Editing a minibinder against a Sphingobacterium relaxase domain

A tyrosine sits on a helix in the middle of this site, with leucines and a methionine nearby and a loop bearing arginine and aspartate to one side. The target is the relaxase/mobilisation nuclease domain from Sphingobacterium, and the binder is an 83-residue miniprotein. All structures and binding effects described here came from computation rather than measurement.

Target sequence: MIVKILSSAKSFGGVRYNTDKIQQDKGELVKAANFGALGAMTSLRPSDYINYLELQTSASKKIKNPQFHVAISCKGRSHSKEELTEIAEKWLKGMGYENQPYLLIFHKDTKNNHIHIVSTRVGRDGEKNQR

Starting binder: DELVFRVGDASDEEIFRRVLSALRAEGKRDTIAAIPIGSESRARSLSRYFREQRDSPEVRRLKPMLARSDDTAVLFVQARFRN

A model of the two together, with the target as the first chain:
Amino acid sequence: MIVKILSSAKSFGGVRYNTDKIQQDKGELVKAANFGALGAMTSLRPSDYINYLELQTSASKKIKNPQFHVAISCKGRSHSKEELTEIAEKWLKGMGYENQPYLLIFHKDTKNNHIHIVSTRVGRDGEKNQR
Amino acid sequence: DELVFRVGDASDEEIFRRVLSALRAEGKRDTIAAIPIGSESRARSLSRYFREQRDSPEVRRLKPMLARSDDTAVLFVQARFRN
Repeated sequence: MIVKILSSAKSFGGVRYNTDKIQQDKGELVKAANFGALGAMTSLRPSDYINYLELQTSASKKIKNPQFHVAISCKGRSHSKEELTEIAEKWLKGMGYENQPYLLIFHKDTKNNHIHIVSTRVGRDGEKNQR
Repeated sequence: DELVFRVGDASDEEIFRRVLSALRAEGKRDTIAAIPIGSESRARSLSRYFREQRDSPEVRRLKPMLARSDDTAVLFVQARFRN
């Protein structure tokens, strides 16, 4: 099991990267957590998630690169979509992101199953993953 | 960290003042107000009203965000206050 925290970024381009995979039938959105009333809406666009992440990020002017983008990979198909989702959620809880708005996107387009997390570093608990 | 508001028969100004009063009282910068709106024309009107208030002296920053689907809309609002 390999966890890669990708370089932080000013924008939430990871949302479009991952939703582009979904449109190519190479991935699946398995969870959108802590988006409040947005999460109850149907037929959302990638920009809706980006705009919500930007809205929460606007609570801080100190964090210049708010994108939190993580890839969690297993060897081959050793873990299912459901198993990787559970692992990602446990990992996020340990990182202090359980109450942050986040997306989980499963990828099946390589020989290794992997799951992407996209969230914001900005929250009321601070920047636990900012070095 | 989300406060939910009903539009009812209230004017745009009345909703604006209720939302800002609640956000100020909450005192947390990451608090988001959510305003579900059943009419698209009302959603656009209210969203415009909030955007026009961005220069209000009582806020350091006011950020409205309108999300719409075919038959629902929610206006999200976050504010940072002076003092």

The starting design laid three strands across that tyrosine, Y52, and its neighbours. Each trial edited the incumbent, the best design up to that point. Edited residues always belong to the binder, and the residues they touch belong to the target.

Trial 1 made M65N and V74A. M65, on the second strand, had rested against D48, N51 and Y52, and V74, on the third, against M41. The variant will presumably bind far more weakly than the incumbent. It had no reliable bound model, and removing nonpolar bulk from both positions probably cost too much buried surface.

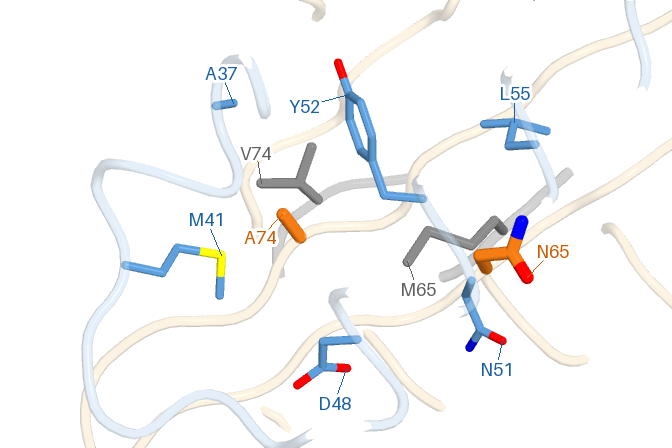
M65N and V74A near target M41, N51 and Y52, with old side chains gray, new ones orange and target residues blue. Dashes in these pictures mark polar contacts in a single prediction; the text follows the consensus of the predictions, so the two can differ.

Trial 2 paired F76Y with Q78T on the third strand. F76 had nestled among A37, L38 and Y52, while Q78 lay against L55 and hydrogen-bonded to S58. In short, much worse binding was likely. No trustworthy pose emerged. The added hydroxyl may have suited that greasy patch poorly, or threonine may have been too short to reach S58.

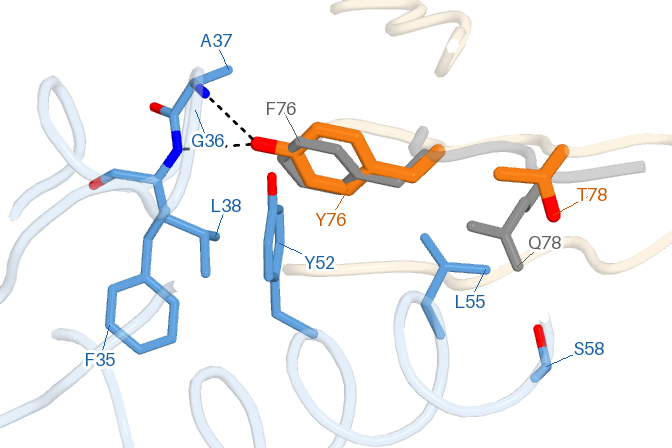
F76Y and Q78T with target A37, L38, Y52, L55 and S58.

Trial 3 changed the same residues, the ring by Y52 and the amide by S58, through F76L and Q78A. Predicted affinity fell far below the incumbent's, again without a dependable pose. Leucine would fill less space than the ring and alanine has no side-chain hydrogen bond to offer, so either could have been responsible.

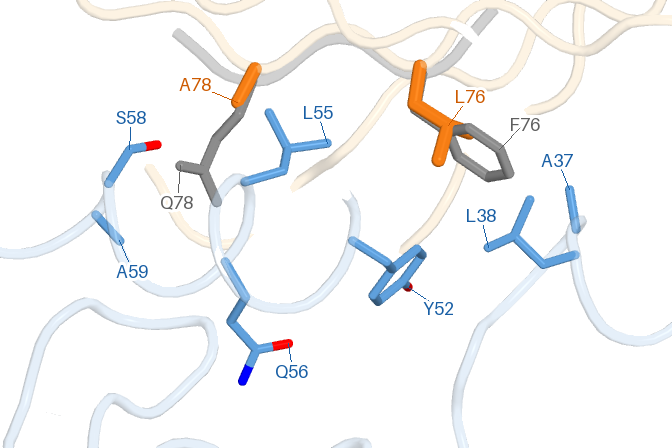
F76L and Q78A with target L38, Y52, L55 and S58.

Trial 4 combined D30V and R80E. D30, on the first strand, had touched R124, and R80, on the third, had hydrogen-bonded to the A59 backbone. This variant was expected to bind more strongly, and it became the incumbent. V30 found no lasting partner and E80 only grazed the target's K61, but binder K28 now met D125 and binder T31 bonded to the R124 backbone. The gain may have come from this adjustment along the target loop, or from placing an acid near K61.

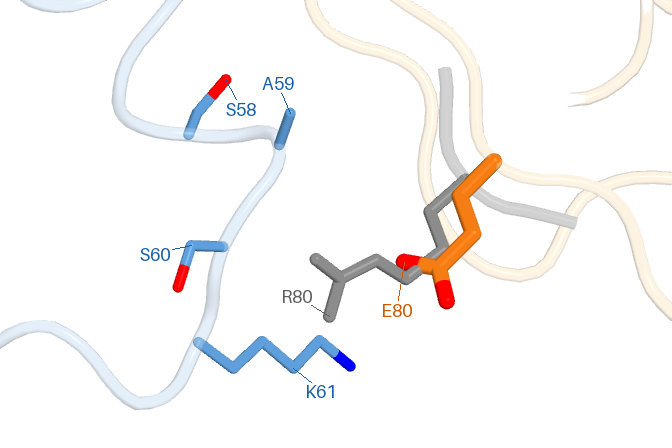
R80E beside target S58, A59, S60 and K61.

Trial 5 made R61N and A67G on the second strand. The binder's R61 had bonded to the S58 backbone, close to the target's like-charged K61, and A67 had touched M41. The likely result was much worse binding. Both new residues merely brushed the target, and binder K28 and T31 lost their loop contacts, although V30 picked up R124 and A59. Asparagine probably reached S58 poorly, and glycine may have loosened the strand.

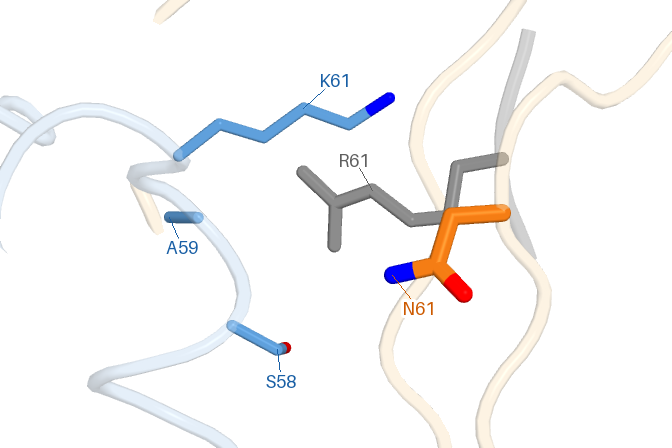
R61N beside target S58, A59 and K61.

Trial 6 tried E2A and K28E, both in loops. E2 had touched G36 and hydrogen-bonded to Y52 and the A37 backbone, while K28 lay against D125. Computed affinity diminished relative to the incumbent. A2 held nothing steadily, and E28 only skimmed R124 and D125. Lost hydrogen bonds and an acid placed near an aspartate were both plausible costs.

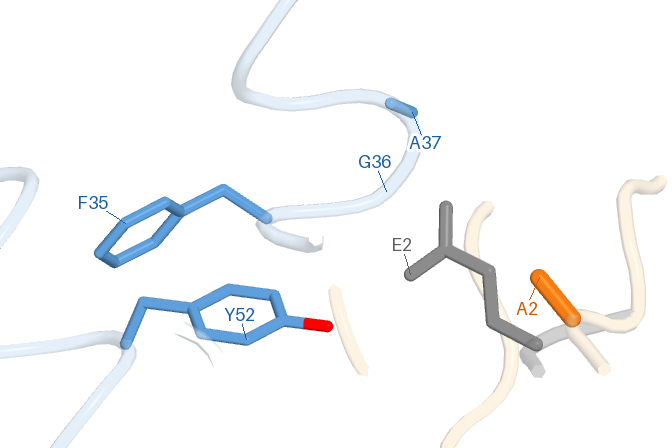
E2A near target G36, A37 and Y52.

Trial 7 introduced V74P and E80D, where valine had touched M41 and glutamate had grazed the target's K61. The variant will presumably show far weaker binding. The complex could not be modelled convincingly. Proline lacks a backbone NH and fits strands badly, which made it the natural suspect.

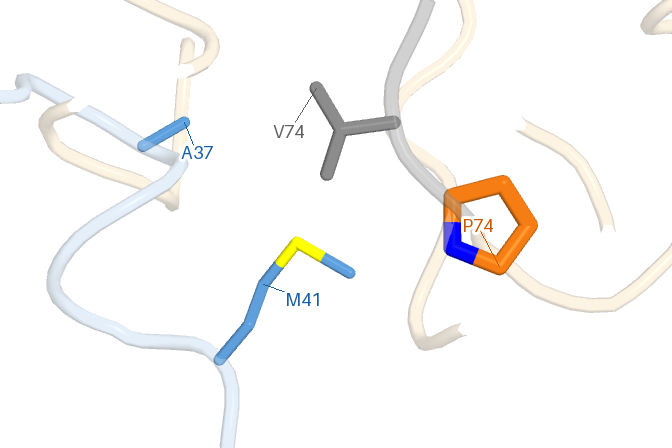
V74P, laid onto the earlier design's pose, with target A37 and M41.

Trial 8 took E80D with R61H, again changing the glutamate near the target's K61 and the arginine bonded to the S58 backbone. Binding was likely unchanged, and the incumbent stayed. H61 lay against S58 and hydrogen-bonded to it, D80 had no steady partner, and binder Q78 gained bonds to the L55 and A59 backbone. Histidine apparently could stand in for arginine, and the tolerance of D80 pointed further toward proline in trial 7.

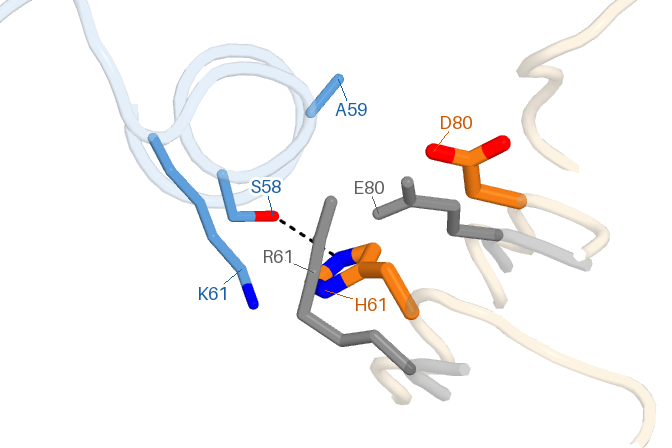
R61H and E80D with target S58, A59 and K61.

Trial 9 made K28R and V30T. K28 had touched D125, while V30 had no persistent contact. Predicted affinity improved, and both edits were carried forward. R28 only brushed R124 and D125, but T30 settled against A59, R124 and D125 and hydrogen-bonded to the R124 backbone, a bond that binder T31 gave up. Binder R29 also bonded to the A59 backbone. Threonine keeps valine's strand-friendly branching and adds a hydroxyl, which plausibly suited this polar loop, though the edits were not tested apart.

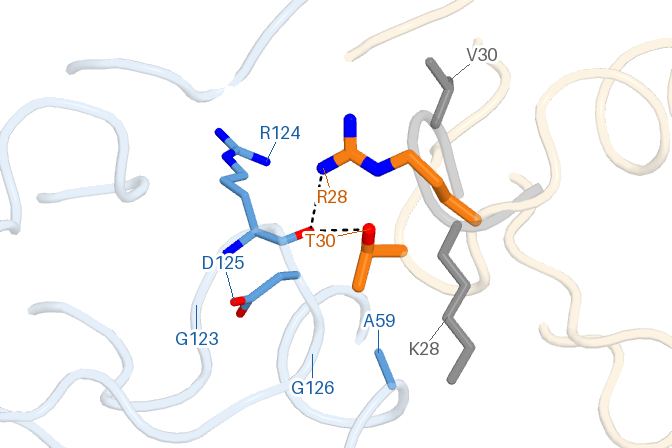
V30T and K28R with target A59, R124 and D125, the old binder laid onto the new pose.

Trial 10 tested T31G and L66I, on the first and second strands, where neither residue had a steady partner. Binding was expected to be on par with the incumbent, which was kept. The replacements also stayed clear of the target. Binder T30 lost R124, while binder E2 gained a bond to Y52 and I32 reached Q56, shifts that apparently balanced out.

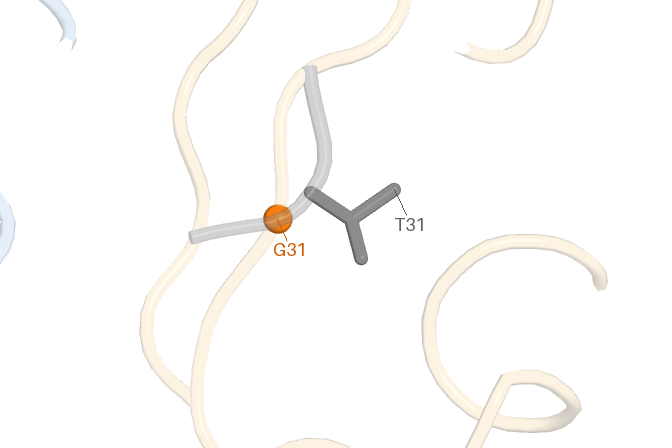
T31G, with no target residue close enough to be drawn.

Trial 11 combined E2K and R61K. E2 had engaged G36 and the A37 backbone, and R61 had bonded to S58. Much worse binding was the likely outcome. Neither lysine kept a partner, although binder D1 took over at G36 and A37 and bonded to Y52. That substitution suggests the spot favors a carboxylate, while positive charge alone evidently did not preserve the S58 bond.

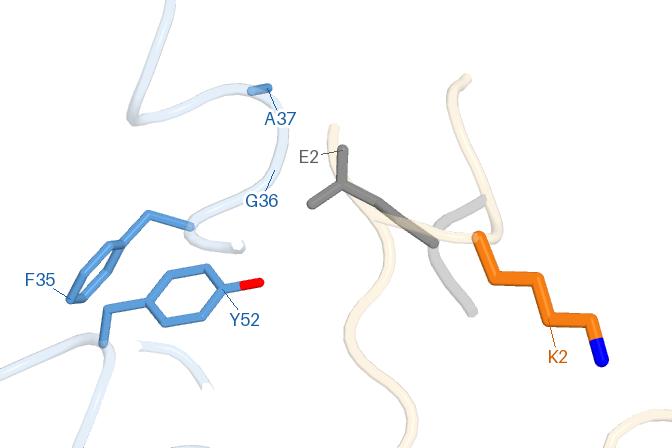
E2K near target G36, A37 and Y52.

Trial 12 made A67V and D70V. A67 had touched M41, and D70, in a loop, had skirted T42 and S43. Modelled affinity was about retained, so the incumbent stood. V67 reached L38 and D48 as well as M41, and V70 remained peripheral. There seemed to be room for a larger side chain at 67, but no evident reward.

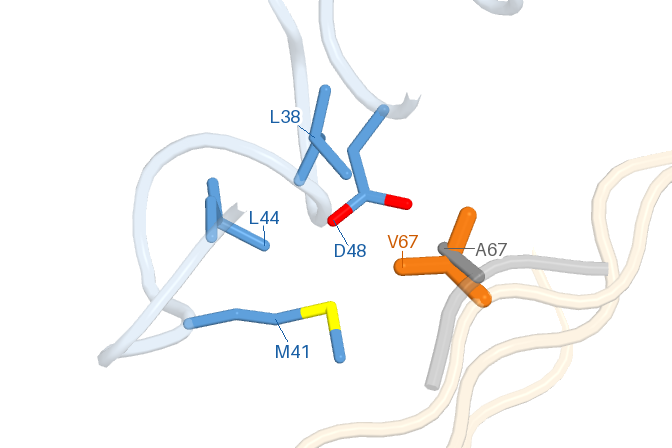
A67V among target L38, M41, L44 and D48.

Trial 13 paired D70M with F76I, replacing the aspartate near T42 and S43 and the ring among A37, L38 and Y52. The variant will presumably bind far more weakly. M70 just grazed T42, while I76 touched L38, Y52 and L55 but not A37. Since position 70 had tolerated valine, the ring's loss was the likelier cause, as a branched side chain cannot reproduce its broad, flat face.

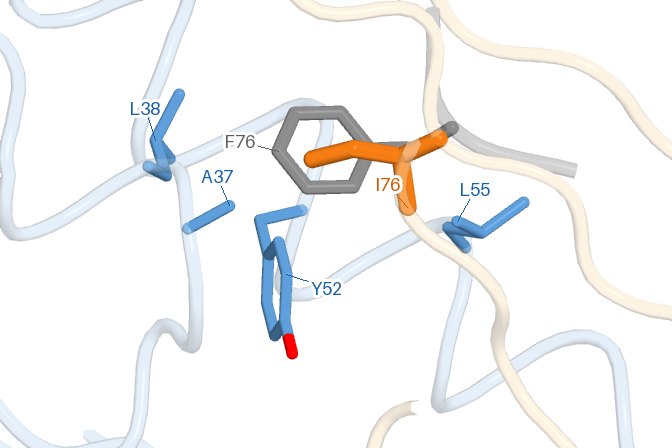
F76I with target A37, L38, Y52 and L55.

Trial 14 introduced K63R and M65R on the second strand. K63 had lain along L55 and S58, and M65 against N51 and Y52. This likely worsened binding. R63 kept the same partners, but R65 exchanged Y52 for L55, binder R61 lost its S58 bond, and binder R68 came near the like-charged R45. A charged group probably covered the tyrosine less well than methionine had.

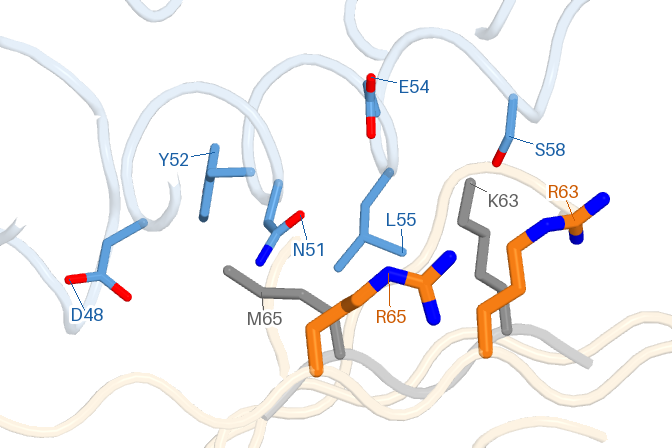
M65R and K63R with target N51, Y52, L55 and S58.

Trial 15 brought together S21A, T31G, I32R and E80R. S21, in the first helix, and T31 had no steady partners, I32 had rested on Y52 and L55, and E80 had grazed the target's K61. Computed affinity improved, and all four edits entered the incumbent. R32 hydrogen-bonded to Y52 and Q56 and lay against R124 despite their like charges. R80 recovered its original bond to the A59 backbone, G31 brushed R124, and A21 remained out of contact. The arginines' hydrogen bonds offered the simplest explanation, but no edit was isolated.

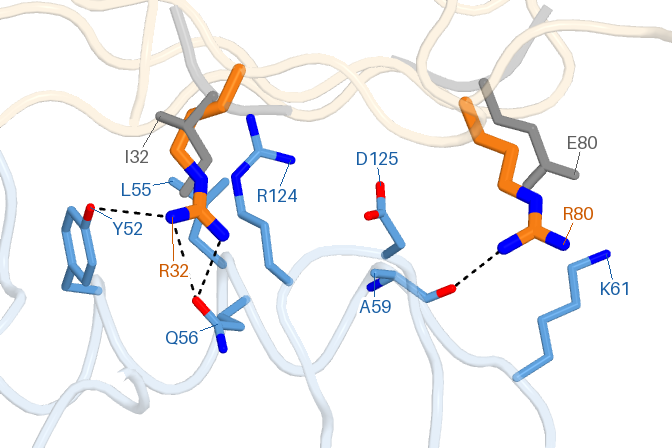
I32R and E80R with target Y52, Q56, A59 and R124.

Trial 16 made K63E, R68L, F76I and Q78N. K63 had touched L55 and S58, and R68 had skimmed M41, R45 and D48. F76 had contacted A37, L38, Y52 and L55, while Q78 bonded to S58 and the L55 backbone. Binding was expected to be far weaker. E63 and L68 made only glancing contact, I76 again missed A37, and N78 touched L55 without either hydrogen bond. The smaller side chains probably fell short at several places at once.

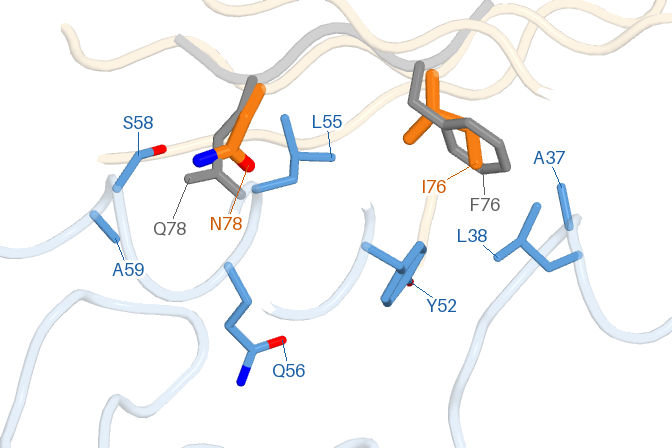
F76I and Q78N with target A37, Y52, L55 and S58.

Trial 17 tried E2D and Q78V. E2 had bonded to Y52 and the A37 backbone, and Q78 to S58 and the L55 backbone. In brief, binding was likely worse. D2 turned to a salt bridge with R124, V78 made only nonpolar contact with L55 and A59, and binder R28 lost its salt bridge to D125. The new contacts apparently did not repay the lost ones.

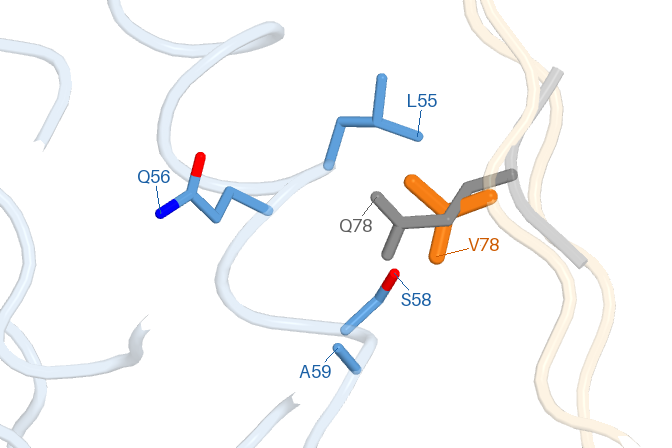
Q78V with target L55, Q56, S58 and A59.

Trial 18 combined E2L, R61Q, F76L and R80Y. E2 had held A37 and Y52, R61 the backbone of S58 and A59, F76 the nonpolar patch around L38, and R80 the A59 backbone. Predicted affinity dropped sharply, and no credible pose was found. With so many anchors changed together, the cause could not be assigned.

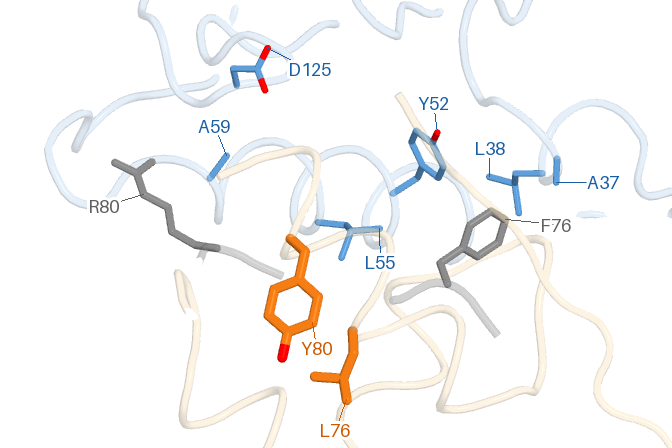
F76L and R80Y, laid onto the earlier design's pose, with target L38, Y52, L55 and A59.

The best design overall came from trial 15 and was predicted to bind far better than the start, with a confidently modelled interface. It carried S21A, K28R, D30T, T31G and I32R, with position 80 back at arginine.

Final binder: DELVFRVGDASDEEIFRRVLAALRAEGRRTGRAAIPIGSESRARSLSRYFREQRDSPEVRRLKPMLARSDDTAVLFVQARFRN

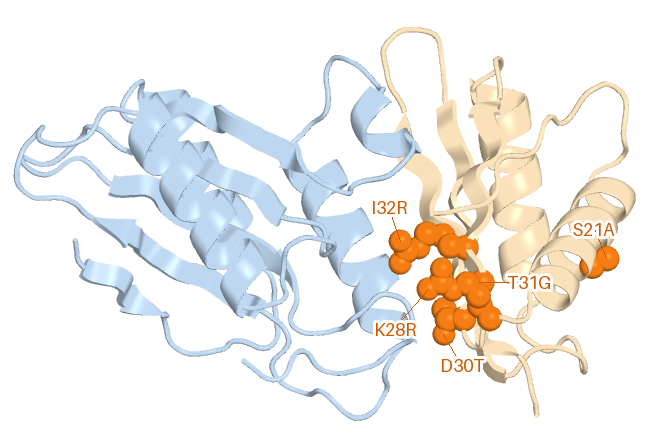
The final complex, with the target pale blue, the binder pale orange and side chains that differ from the start as orange spheres.

The predictions favor a nonpolar centre ringed by hydrogen bonds. The centre has binder F76 against target A37, L38, Y52 and L55, M65 over Y52, K63 along L55, and V74 and a small residue at 67 against M41. Every variant that replaced F76 fared far worse, although each carried other edits too.

Around that centre, the models favor glutamate at binder position 2 for the target's A37 backbone and Y52, glutamine at 78 for L55 and S58, and arginine, or perhaps histidine, at 61 for S58. Position 80 was more forgiving. The improved designs all had edits at binder positions 28 to 32, ending with R28 paired to target D125, T30 bonded to R124, and R32 reaching Y52 and Q56. The predictions argue against shortening the polar anchors, putting polar or charged groups at 65, or introducing proline or glycine into the strands facing M41.